Biochemist: What surface does this nanobody cover on the pyrimidine/purine nucleoside phosphorylase from Prochlorococcus marinus?

The target sequence is MIQKKTLGVMLEGGYEFKTASRKLMQIHSGKLNVKIEGDQDWTFITEGMDFNVPKNSSFCLEVLELVNYTCSYFDD

The starting nanobody is EVQLVESGGGLVRAGGSLRLSCAASLRASEFRDSDMGWFRQDPGKEREFVAAIDTFDGSTSYPDSVKGRFTISKDNARNAVYLQMNNLKPEDTAVYYCAVGYSSGLAPEDFDYWGQGTQVTVSS

Structural biologist: Mostly β-strands. With each chain numbered sequentially, the binder's CDR3 runs along target residues T6 to L11. CDR2 and nearby framework follow target G14 to S21, and CDR2 also reaches Q3, K4, K23 and Y73. All structures and binding effects here are computed, and none of these binders has been made or tested. Each variant is compared with the working design, the best so far.

Biochemist: Does R32D+Y102W improve binding?

Structural biologist: Yes, it is predicted to, and it becomes the working design. Neither new residue holds a lasting contact, though binder Y102 used to graze target T6. Binder D33 gains a salt bridge to target K4, while binder S104 loses its backbone hydrogen bond to T6. A more negative CDR1 may suit that lysine, but neither substitution can be credited separately.

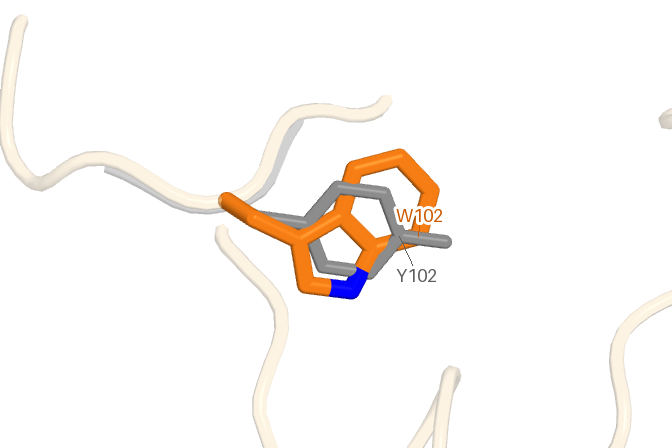
Y102W, with no target residue near enough to draw; close-ups show old side chains in gray, new ones in orange and target residues in blue. In every panel, a dashed line is a polar contact in that particular model; the discussion ignores those that don't recur across predictions.

Biochemist: D54L+D57N: good idea or bad idea?

Structural biologist: Bad idea by the prediction: binding drops sharply, and no reliable pose emerges. Binder D54 formed a salt bridge with target K4 and a hydrogen bond with Y73. Binder D57 paired with target K23 and hydrogen-bonded to S21. Removing both negative charges probably leaves those lysines without good partners.

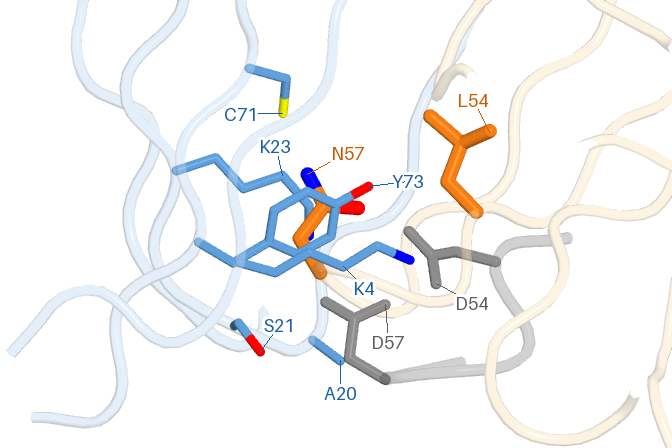
D54L+D57N laid onto the earlier pose, with target K4, S21, K23 and Y73.

Biochemist: Is binding lost with S59Q+S104V+L106I?

Structural biologist: Yes, predicted binding declines steeply, and the binder's placement is uncertain. Its S59 hydrogen-bonded to target A20 and K23, its S104 to T6, L7 and Y69, and its L106 nestled against M10, Y15 and F17. Valine lacks serine's hydroxyl and isoleucine branches earlier than leucine, but any of the three changes could be responsible.

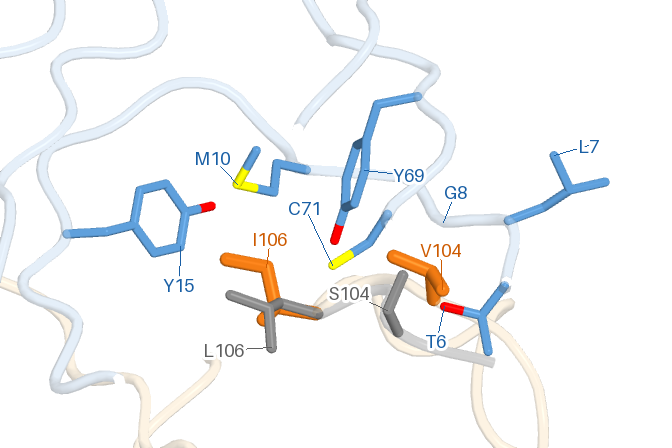
S104V+L106I laid onto the earlier pose, with target T6, L7, M10 and Y15.

Biochemist: Is F56K worse than the working design?

Structural biologist: Yes, far worse in the model. The binder's phenylalanine rested against target Q3 and K4, whereas lysine finds no stable partner. Binder D54 also loses target Y73, and D57 loses some contact with S21. A new hydrogen bond from binder S103 to target L7 doesn't compensate. The ring probably steadies CDR2, and a positive charge may be unwelcome near K4.

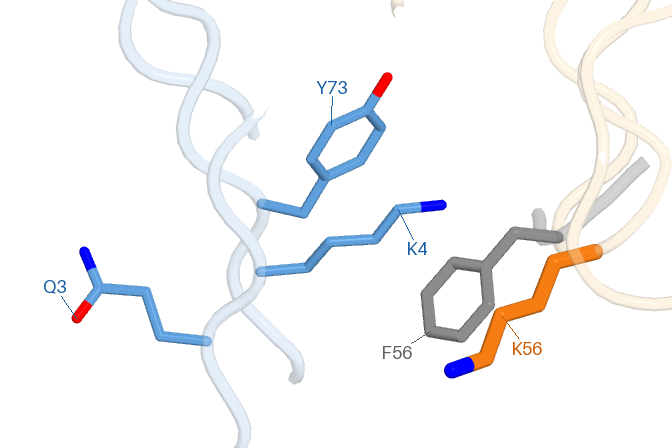
F56K with target Q3, K4 and Y73.

Biochemist: Does F56L+D57V+D110L improve binding?

Structural biologist: No, predicted binding is much weaker, with no dependable pose. The binder gives up the ring at 56, D57's polar links to target S21 and K23, and D110's hydrogen bond to the target V9 backbone. Aliphatic side chains cannot make those polar bonds, which may explain the drop.

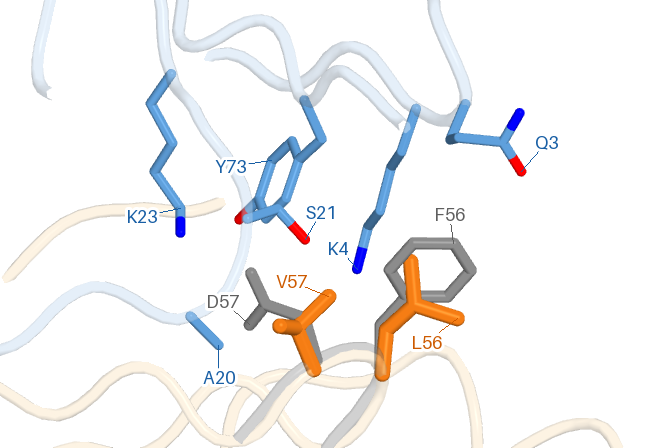
F56L+D57V laid onto the earlier pose, with target Q3, K4, S21 and K23.

Biochemist: Is S104Y+L106Y a good idea or a bad one?

Structural biologist: A bad one, with a large computed loss and no trustworthy pose. Binder S104 and L106 made backbone hydrogen bonds to target L7 and V9, respectively. Two bulky rings may keep the chains from lying that close.

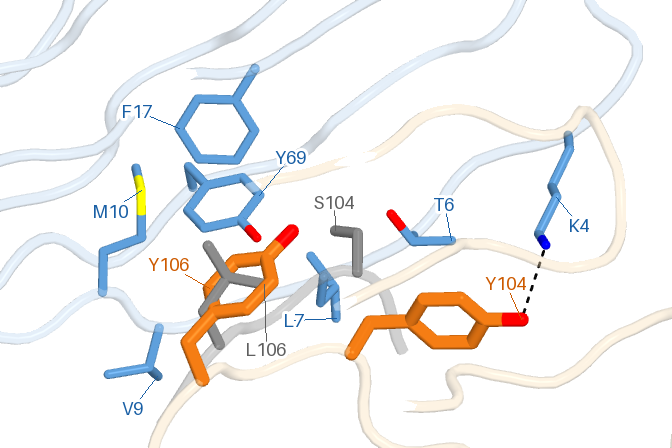
S104Y+L106Y with target T6, L7, V9, M10 and F17.

Biochemist: Do we lose binding with D33T+G105Y?

Structural biologist: Yes, the model predicts a steep decline and cannot settle on a placement. Threonine can't maintain binder D33's salt bridge to target K4. Binder G105 lightly brushed target L7, G8, V9 and Y69, where a tyrosine may not fit.

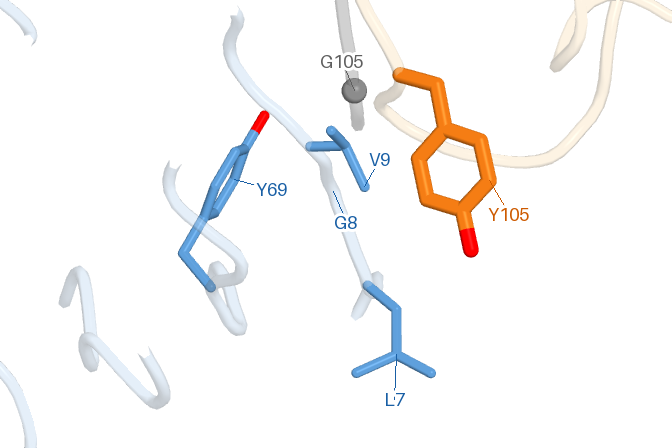
G105Y with target L7, G8, V9 and Y69.

Biochemist: Is T55I+S103G+D110E worse than the working design?

Structural biologist: No, it is predicted to be better, and all three substitutions carry forward. The longer binder E110 keeps the hydrogen bond to target V9 and also reaches G8. Binder 55 still has no persistent contact, and 103 still only skims target T6 and L7. Binder F56 gains contact with target Y73 and D33 adds a backbone hydrogen bond to K4, although A107 loses its packing against V9. Which substitution matters is unresolved.

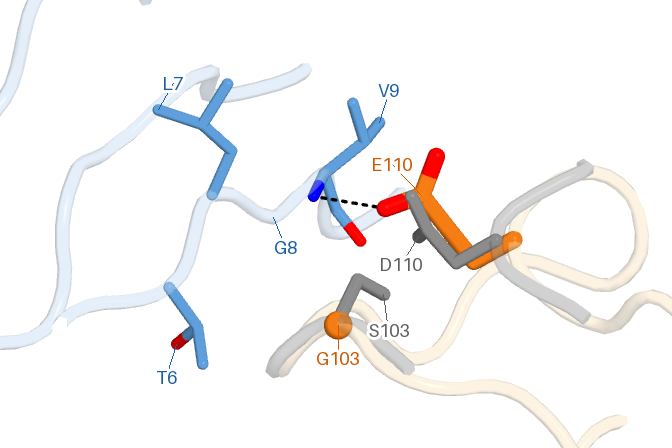
S103G+D110E with target T6, L7, G8 and V9.

Biochemist: Does D54L+F56T+G103H strengthen binding?

Structural biologist: No, it is expected to weaken it greatly. Binder L54 still touches target Y73 but loses the hydrogen bond to it and the salt bridge to K4. Binder T56 hydrogen-bonds to K4, replacing the ring's contacts with Q3, K4 and Y73, and binder H103 merely grazes target L7. The new bond seems a poor trade.

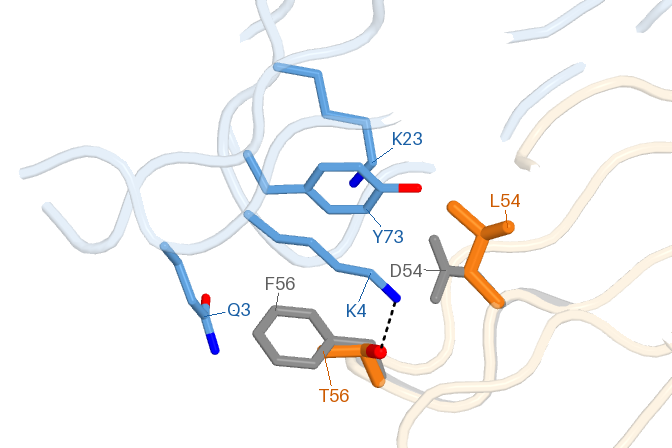
D54L+F56T with target Q3, K4, K23 and Y73.

Biochemist: And A107V, good idea or bad?

Structural biologist: Bad, as predicted binding drops. Valine keeps alanine's contact with target L11 and adds packing against V9, but the backbone hydrogen bond to V9 disappears. Binder E110 loses its own bond to V9 and its contact with G8, and binder F56 loses Y73. The extra bulk probably nudges CDR3 off the strand.

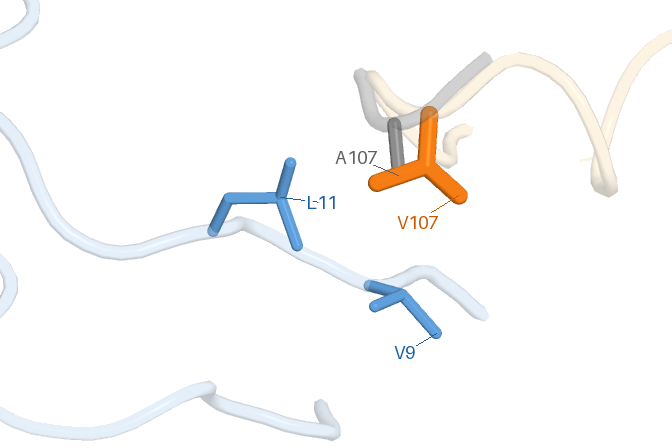
A107V with target V9 and L11.

Biochemist: Is binding lost with G103Y+G105L?

Structural biologist: Yes, it falls a long way in the prediction, leaving no credible pose. Binder G103 lay lightly against target T6 and L7, and the G105 backbone hydrogen-bonded to target Y69. Large side chains may crowd this stretch or restrict the backbone shapes that glycine allows.

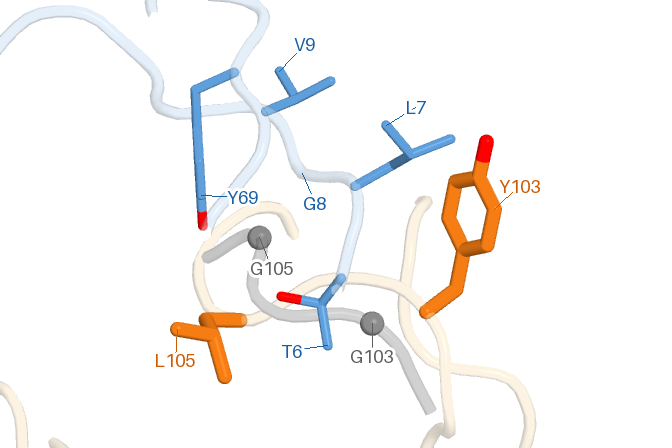
G103Y+G105L with target T6, L7, G8, V9 and Y69.

Biochemist: Does D35Q bind worse than the working design?

Structural biologist: No, its computed binding is better, so Q35 joins the working design. Neither aspartate nor glutamine at this CDR1 position keeps a contact with the target, and the contacts don't explain the gain.

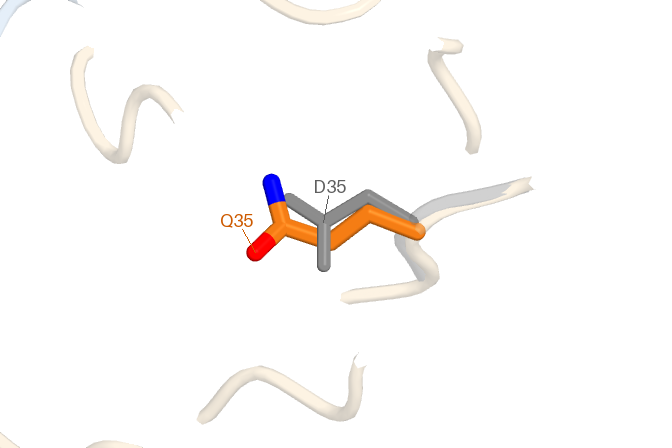
D35Q, with no target residue near enough to draw.

Biochemist: Does D57K+S104T+A107R improve binding?

Structural biologist: No, the prediction is much worse, and the pose is unreliable. Binder 57 turns positive where it paired with target K23, which should repel. Threonine adds a methyl group to binder 104, beside target T6 and L7, and arginine replaces the small alanine against L11. Their separate effects are unknown.

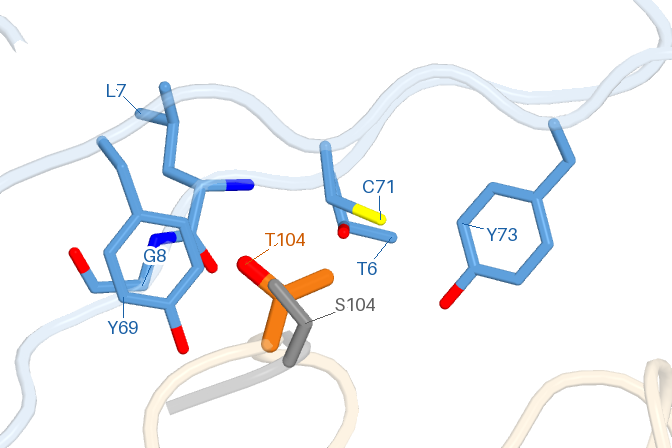
S104T laid onto the earlier pose, with target T6, L7 and Y69.

Biochemist: F56V: good idea or bad idea?

Structural biologist: Bad idea; modelled binding drops. Valine still touches target K4 but no longer reaches Q3 or Y73. Being hydrophobic is apparently not enough, and the ring's breadth seems to matter.

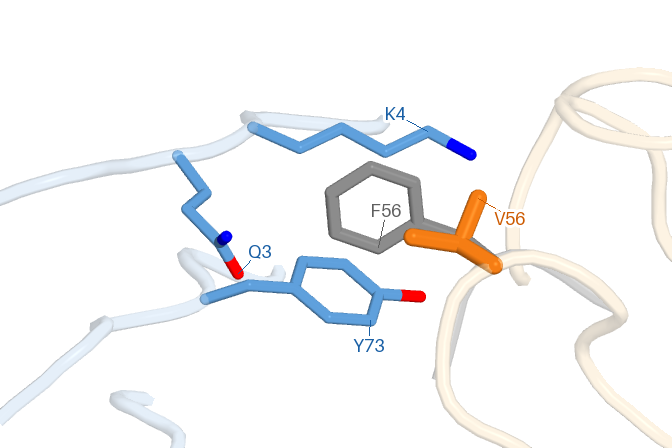
F56V with target Q3, K4 and Y73.

Biochemist: Is binding lost with D54L+G105N?

Structural biologist: Yes, the predicted decline is large. Binder N105 goes beyond glycine's light touch, contacting target G8 and hydrogen-bonding to the V9 backbone, and binder A107 regains packing against V9. But binder L54 cannot hydrogen-bond to target Y73, and D57 loses its K23 salt bridge and its packing against S21 and Y73. Disruption in CDR2 plausibly outweighs the added CDR3 contacts.

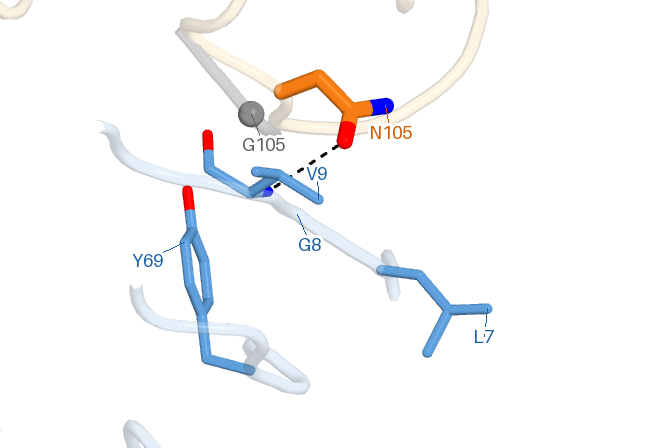
G105N with target L7, G8, V9 and Y69.

Biochemist: Is F56W+S61R+S104R worse than the working design?

Structural biologist: Yes, it is predicted to be far worse. Binder W56 keeps target K4 and Y73 but misses Q3, while binder R61 touches F17 as serine did. Binder R104 swaps serine's hydrogen bonds to target T6 and the L7 backbone for one to Y73, retaining its own backbone's bonds but bringing positive charge near K4. Binder D33 and A107 lose their backbone hydrogen bonds, and D57 loses packing against S21. Repulsion from K4 may contribute.

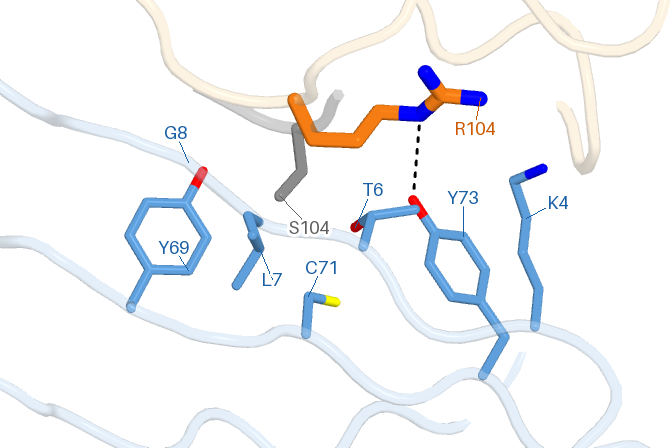
S104R with target K4, T6, L7, Y69 and Y73.

Biochemist: Which design comes out best overall?

Structural biologist: The one carrying R32D+D35Q+T55I+Y102W+S103G+D110E. It is predicted to bind far better than the starting nanobody, with a confidently modelled interface.

Its sequence is EVQLVESGGGLVRAGGSLRLSCAASLRASEFDDSQMGWFRQDPGKEREFVAAIDIFDGSTSYPDSVKGRFTISKDNARNAVYLQMNNLKPEDTAVYYCAVGWGSGLAPEEFDYWGQGTQVTVSS

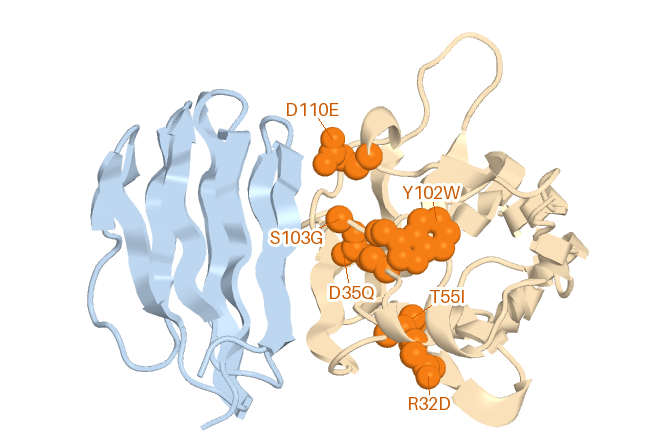
The whole final complex, with the target in pale blue, the binder in pale orange and side chains that differ from the start as orange spheres.

Biochemist: So what does this target want from a binder?

Structural biologist: The predictions favor close backbone pairing: binder 104, 106 and 107 with target L7 and V9, and binder 60, 62 and 64 with K18, E16 and G14. In CDR3, they favor small residues at 103 to 105, including serine's hydroxyl at 104, then leucine at 106 against target M10, Y15 and F17, alanine at 107, and an acidic side chain at 110 for the V9 backbone. In CDR2, they favor aspartates at 54 and 57 for target Y73, S21 and K23, serine at 59, and phenylalanine at 56 spanning Q3, K4 and Y73.

The preferences for F56 and A107 rest on single substitutions, while the others are inferred from contacts and combined changes. Predicted gains come from changes around the rim or outside the interface, plus a conservative swap at 110. The things to avoid are positive charge near target K4 and K23, loss of the CDR2 aspartates or ring, and added bulk where CDR3 meets the target strand.